Mutating an antibody Fv against a helix-turn-helix protein

The target was a helix-turn-helix type 11 domain-containing protein from Thermodesulfobacteriota, possibly just one domain of it.

Target sequence: MARKRSRPITKEDVKFVFENYLNMSAAEIAEKLGISKFQVMKIVTELRKRGVNIPKKVGKRENPIDAFVKELKEAGKV

Starting Fv, numbered sequentially along each chain: VH: EVQLVQSGAEVKKPGASVKVSCKASGYDDDSGYTHWVRQAPGQGLEWMGRIDLEDGDTNYAQKFQGRVTMTRDTSISTAYMELSRLRSDDTAVYYCARGGLSYWGQGTLVTVSS VL: QSVLTQPPSVSEAPRQRVTISCSGSSSNSGRYIIHWYQQLPGKAPKLLIYYNSRRAAGVSDRFSGSKSGTSASLAISGLQSEDEADYYCAADPILRPGTVFGGGTKLTVL

In silico complex, binder last:
Amino acid sequence: MARKRSRPITKEDVKFVFENYLNMSAAEIAEKLGISKFQVMKIVTELRKRGVNIPKKVGKRENPIDAFVKELKEAGKV
Amino acid sequence: EVQLVQSGAEVKKPGASVKVSCKASGYDDDSGYTHWVRQAPGQGLEWMGRIDLEDGDTNYAQKFQGRVTMTRDTSISTAYMELSRLRSDDTAVYYCARGGLSYWGQGTLVTVSS
Amino acid sequence: QSVLTQPPSVSEAPRQRVTISCSGSSSNSGRYIIHWYQQLPGKAPKLLIYYNSRRAAGVSDRFSGSKSGTSASLAISGLQSEDEADYYCAADPILRPGTVFGGGTKLTVL
Repeated sequence: MARKRSRPITKEDVKFVFENYLNMSAAEIAEKLGISKFQVMKIVTELRKRGVNIPKKVGKRENPIDAFVKELKEAGKV
Repeated sequence: EVQLVQSGAEVKKPGASVKVSCKASGYDDDSGYTHWVRQAPGQGLEWMGRIDLEDGDTNYAQKFQGRVTMTRDTSISTAYMELSRLRSDDTAVYYCARGGLSYWGQGTLVTVSS
Repeated sequence: QSVLTQPPSVSEAPRQRVTISCSGSSSNSGRYIIHWYQQLPGKAPKLLIYYNSRRAAGVSDRFSGSKSGTSASLAISGLQSEDEADYYCAADPILRPGTVFGGGTKLTVL
């Protein structure tokens, strides 16, 4: 009976995630690093919380601020 | 063991479309990217684009924007690449790849001739 | 905009060492991650090196990759006849989607 164990995240793991995030899926990054997909997404979340500007992966996904501004315009409030 | 098995070779006339399939076996994670890369006879590798198998989102190389469509059917672990308005310089072997371009299919020869 | 330039061919004797260069030309000194692929005649490409210098699983330590500035190199030591292949570098821009392949280098072991 073998259980995968999460290992401690290193600075090198964080750098790998940061540099590859837009060209590898979280699952692919997880496979290359030997960590979980959850850990990859947590690294991305923690980087964003600290002000690191990581663009969204999906190219046509609407910016939340733009979406909100559009709603204001459609309602006639701006 | 992960295998990517592609559909068979095709012969097409200029102006037609081709749709190549890429079926994964021994691989049960649908959350990665499938990439498509082609290689004209005697030429180098050319990245065409990728599809996120989890949500179907795509990113295409600008050269193919407007002519290529990538789709997937997760119920049968299969990704598709369709190239329209074919011309003779689209003659190539078309590869699918997964795992950050780590696992490659066997290639599908598409011949476009008059 | 960047084009990855590789020499079209290189040759070297058995048991010797060869390097294959990959240089990017960019109007911005954009940052890139470099990967290397081997393609044997009639076969699909095989990943050798990813993330500039990490060897893929099962790849001999005779293969090594390095990157400095806008240039990257694949080195193959202890050359064997089975190393005759085409070799491609590929670049992934940091914080941008897309992949670009170099033009490829044909290695001949004489």

All structures and effects on binding described here were computed, and none has been checked by experiment.

Applied to the starting design, our first reference, light Y51->L was predicted to disfavor binding. This CDR-L2 tyrosine had packed against target F16 and E19 and hydrogen-bonded to E19. Leucine has no polar group to offer the carboxylate, which may have been the cost, although the mutant could not be placed reliably on the target.

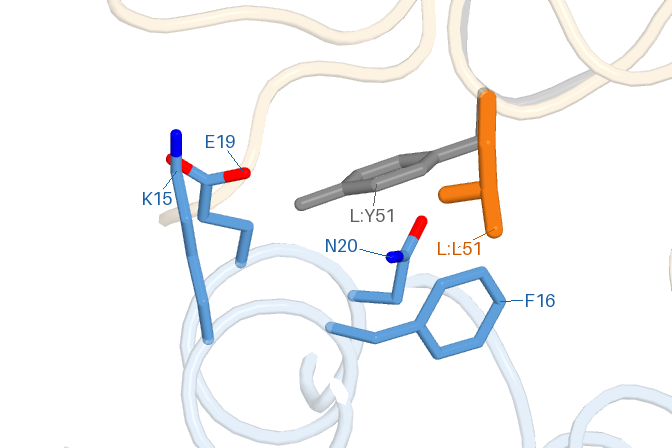
Light Y51->L laid onto the reference pose near target F16 and E19, with the old side chain gray, the new one orange and target residues blue. The close-ups each come from a single predicted structure, whose polar contacts are dashed; the text goes by what most predictions agree on, which may be fewer bonds.

The next mutant, light I33->L, was modeled as a looser binder than the reference. The isoleucine, in CDR-L1, had rested against target E19. No dependable complex emerged, but since leucine has the same size and only branches differently, I suspect that shape mattered here.

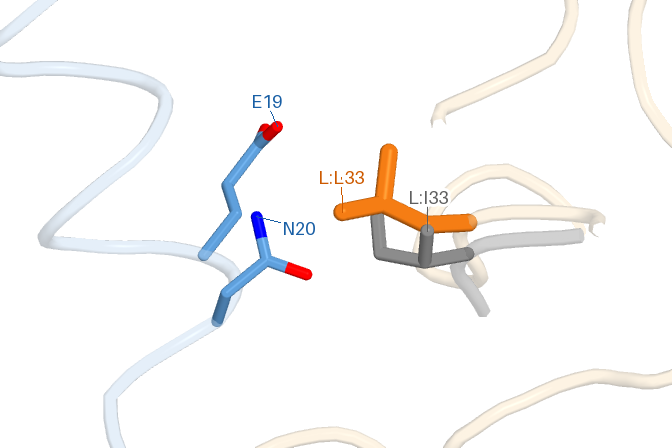
Light I33->L laid onto the reference pose beside target E19 and N20.

For heavy Y33->S, predicted binding went down. This CDR-H1 tyrosine had lain along the target loop at N23, M24 and S25, with a backbone hydrogen bond to target E28. Serine could in principle keep that bond but would cover little of the loop, a likely reason why the mutant found no convincing position.

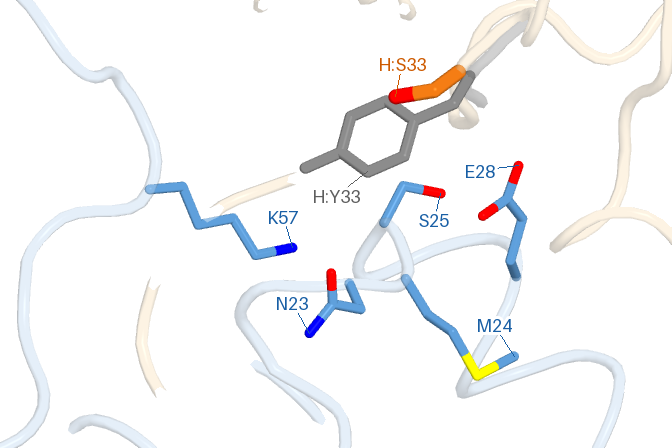
Heavy Y33->S laid onto the reference pose with target N23, M24, S25, E28 and K57.

The computed affinity of light R54->L came out behind the reference. The CDR-L2 arginine had packed on target F16, and the mutant's placement was uncertain. Leucine might seem a natural partner for phenylalanine, but it lacks the reach and the flat, charged end with which arginine can lie against a ring.

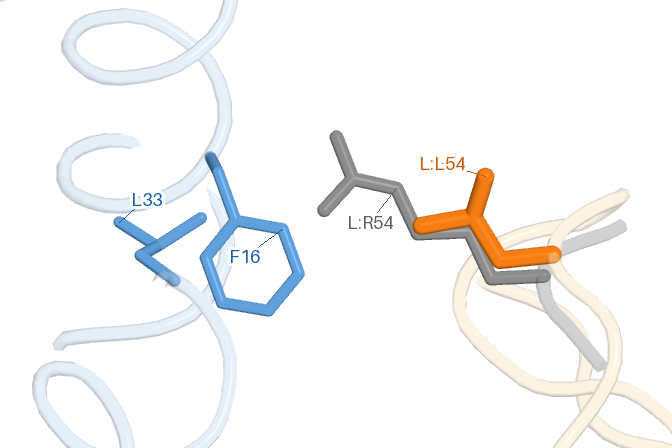
Light R54->L near target F16 and L33.

With light Y51->Q, the Fv was expected to bind less readily. Glutamine could in principle have replaced the tyrosine's hydrogen bond to target E19, yet no trustworthy complex formed. A donor alone was apparently insufficient, perhaps because this flexible side chain did not present it well while also packing on target F16.

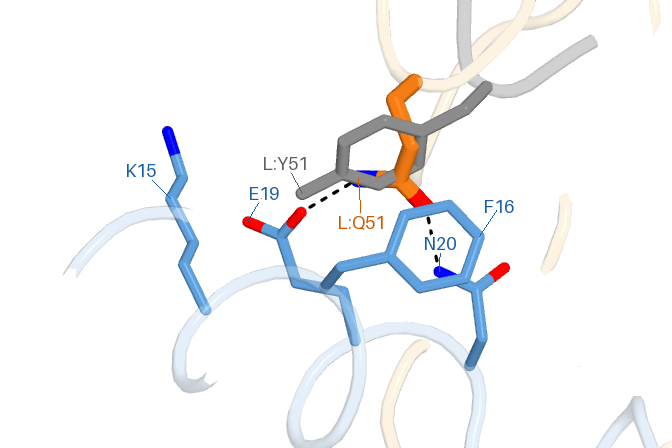
Light Y51->Q with target K15, F16, E19 and N20.

Light Y51->I seemed to hurt binding in the model, and again left the pose unresolved. Like leucine, isoleucine offered a nonpolar surface to target F16 but no hydrogen bond to target E19, so it may have suffered for the same reason.

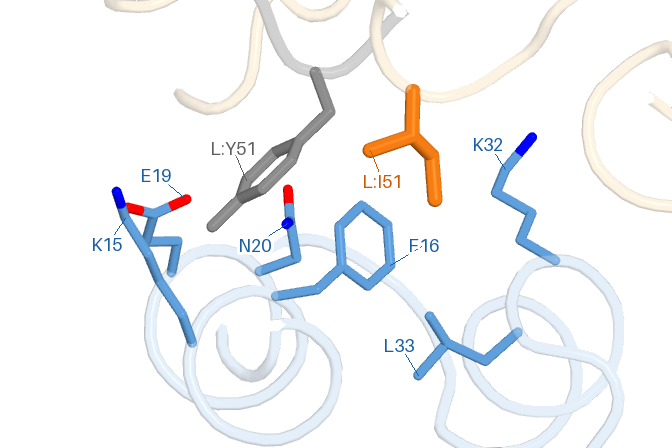
Light Y51->I shown with target residues including F16, E19 and K32.

Introduced into the reference, light I94->R was predicted to disfavor binding. The CDR-L3 isoleucine had packed against target E19. One could imagine arginine forming a salt bridge there, but the model gave no credible arrangement showing one. Compact nonpolar packing was probably worth more than a complementary charge.

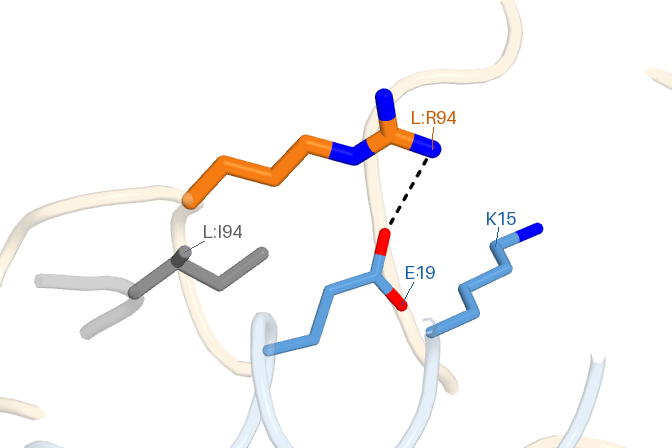
Light I94->R beside target K15 and E19.

Light Y50->V gave a looser predicted binder. Although it belongs to the framework, this tyrosine had touched both target F16 and K32, spanning two helices. Valine is presumably too short to do so, though the mutant docked too uncertainly to tell.

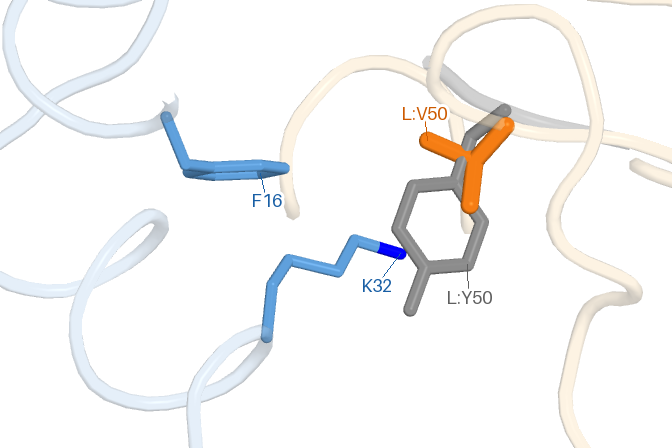
Light Y50->V laid onto the reference pose with target F16 and K32.

The call for light I33->H was that modeled binding fell. Histidine put a polar ring where isoleucine had packed against target E19, and no clear binding mode resulted. Together with the leucine mutant, this suggested a site particular about shape. The starting design was still the reference.

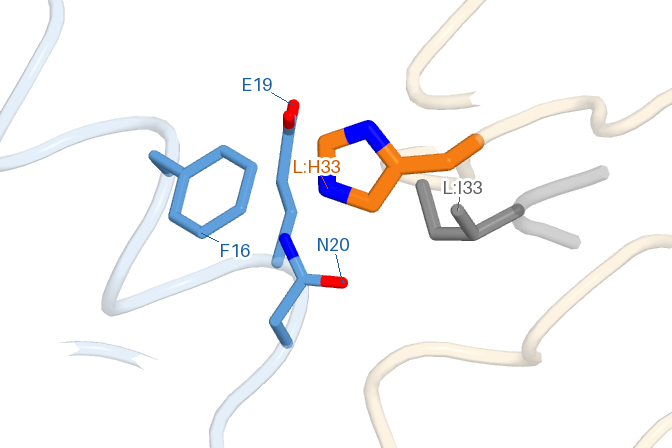
Light I33->H near target F16, E19 and N20.

The predicted affinity of heavy R50->F came out ahead of the reference. The CDR-H2 arginine had hydrogen-bonded to the backbone of target L22, whereas the phenylalanine only grazed target L22 and N23. Elsewhere, heavy D57 gained packing on target G59, and heavy G99 a backbone hydrogen bond to target E28. The ring's own contacts hardly explained the gain; removing a long, charged side chain may have let the heavy chain settle better. This mutant became the reference.

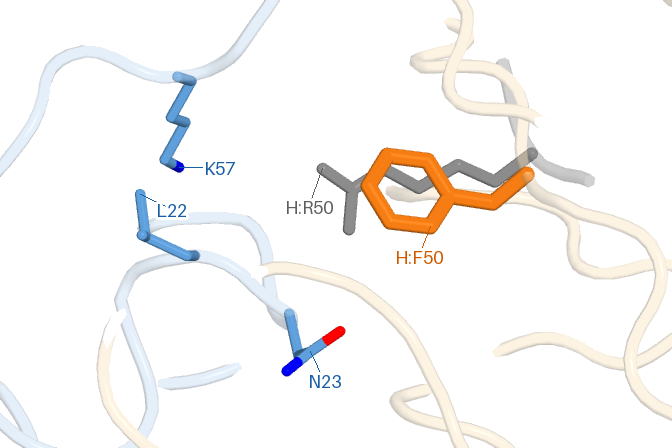
Heavy R50->F with target L22, N23 and K57.

Carrying heavy G100->S, the Fv was expected to bind far less readily than the new reference. This CDR-H3 glycine had made only glancing contact with target M24 and E28, yet the serine mutant had no reliable pose. There may have been no room for a side chain, or the loop may have needed a backbone conformation that only glycine adopts easily.

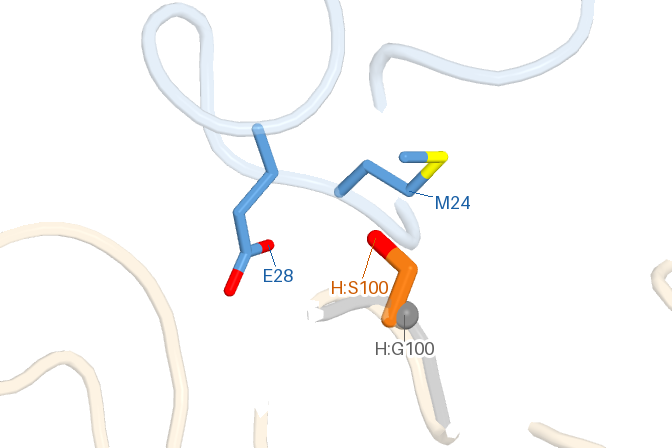
Heavy G100->S laid onto the reference pose beside target M24 and E28.

Next door, heavy G99->M seemed to help predicted binding. Methionine kept the backbone hydrogen bond to target E28 and added packing on target E28, E31 and K32. These charged helix residues have aliphatic stems, which a flexible nonpolar side chain can plausibly cover while leaving their tips in water. Heavy H35 also gained a hydrogen bond to the backbone of target N23, light D92 gained one to N23, and light I94 picked up target F18, while light R96 lost its backbone bond to N23. The mutation was carried forward with heavy R50->F as the reference.

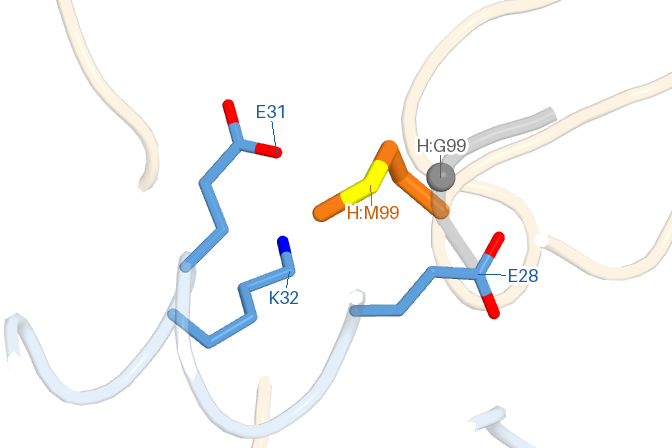
Heavy G99->M with target E28, E31 and K32.

Applied to that reference, light D92->G was predicted to disfavor binding strongly. The CDR-L3 aspartate had been hydrogen-bonded to target N23, and the mutant could not be positioned with any assurance. Glycine removed the carboxylate and may also have loosened a loop that made several other contacts.

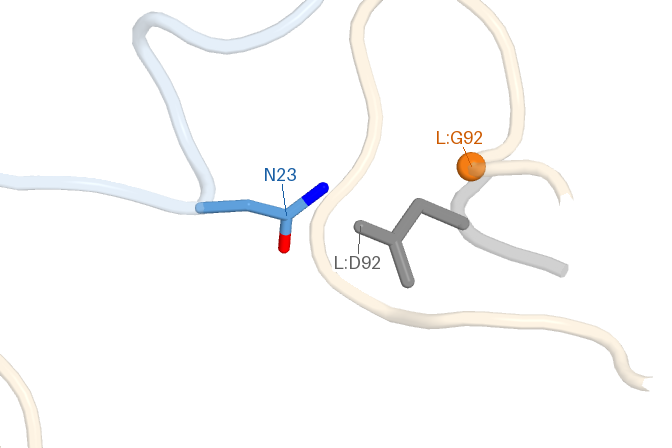
Light D92->G beside target N23.

Heavy M99->F was modeled as about as tight a binder as the reference. Phenylalanine retained the backbone hydrogen bond to target E28 and the packing on target E28 and E31. It lost target K32, while heavy R98 gained a salt bridge with target E28, and these changes may have offset each other. Methionine stayed in the reference.

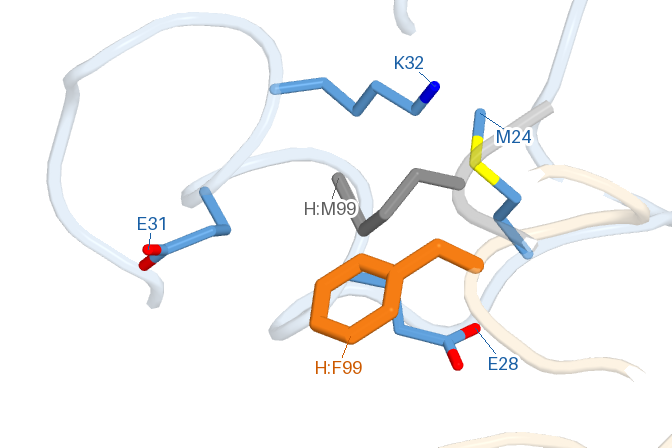
Heavy M99->F with target M24, E28, E31 and K32.

For light Y51->N, predicted binding went up. Asparagine gave up the tyrosine's packing on target E19 but kept the hydrogen bond to it and the contact with target F16. Heavy D52 and D55 both gained salt bridges with target K60, while heavy S102 lost its hydrogen bond to target K32. A short amide may have placed its donor better than glutamine did and allowed the Fv to shift slightly. However, leucine, isoleucine and glutamine had been tried before the two heavy-chain mutations, so the comparison was imperfect. This mutant became the reference.

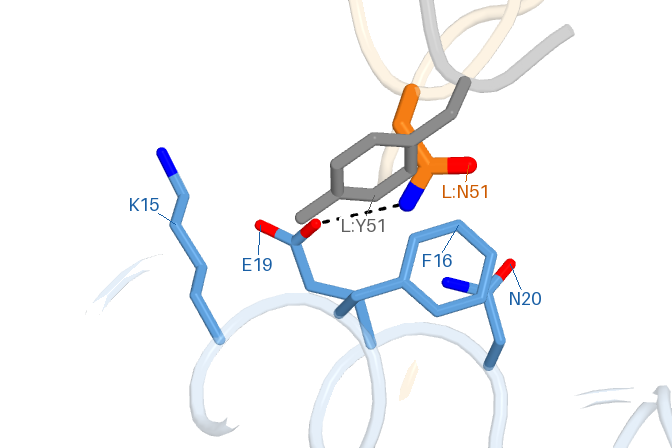
Light Y51->N with target K15, F16, E19 and N20.

The best design overall combined heavy R50->F/G99->M with light Y51->N. It was predicted to bind far better than the starting Fv, with a confidently modeled interface.

Final Fv: VH: EVQLVQSGAEVKKPGASVKVSCKASGYDDDSGYTHWVRQAPGQGLEWMGFIDLEDGDTNYAQKFQGRVTMTRDTSISTAYMELSRLRSDDTAVYYCARMGLSYWGQGTLVTVSS VL: QSVLTQPPSVSEAPRQRVTISCSGSSSNSGRYIIHWYQQLPGKAPKLLIYNNSRRAAGVSDRFSGSKSGTSASLAISGLQSEDEADYYCAADPILRPGTVFGGGTKLTVL

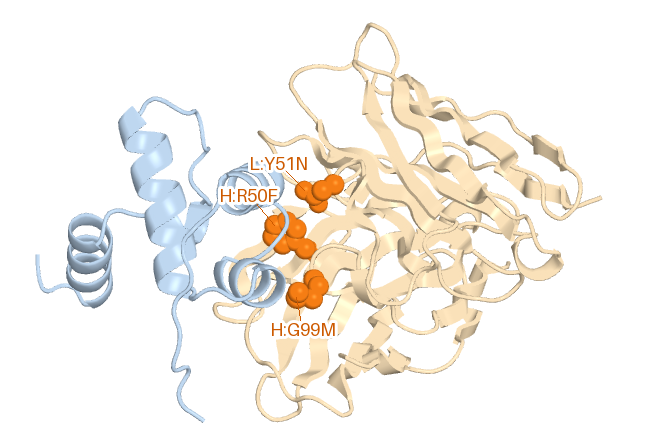
The whole final complex, with the target pale blue, the binder pale orange and the side chains that differ from the start as orange spheres.

Taken together, the predictions favored a binder that covered the target's N23 to S25 loop and the helices on either side. On the loop, they favored a broad ring at heavy Y33 and hydrogen bonds to target N23 from light D92, heavy H35 and the backbone of light G98. Around target F16 and E19, they favored large side chains at light Y50 and R54, isoleucine at light 33 and 94, and a well-placed donor at light 51, with asparagine preferred to tyrosine. The helix carrying target E28 suited a sizable nonpolar residue at heavy 99, either methionine or phenylalanine, next to glycine at heavy 100. Phenylalanine was preferred to arginine at heavy 50. Acidic residues in CDR-H2 paired with target K37 and K60, although they were never mutated themselves.

The models argued most strongly against replacing heavy G100 with serine or stripping the side chain from light D92. They also disfavored trimming heavy Y33 or light Y50, putting leucine at light 54, leucine or histidine at light 33, or arginine at light 94, and using leucine, isoleucine or glutamine at light 51.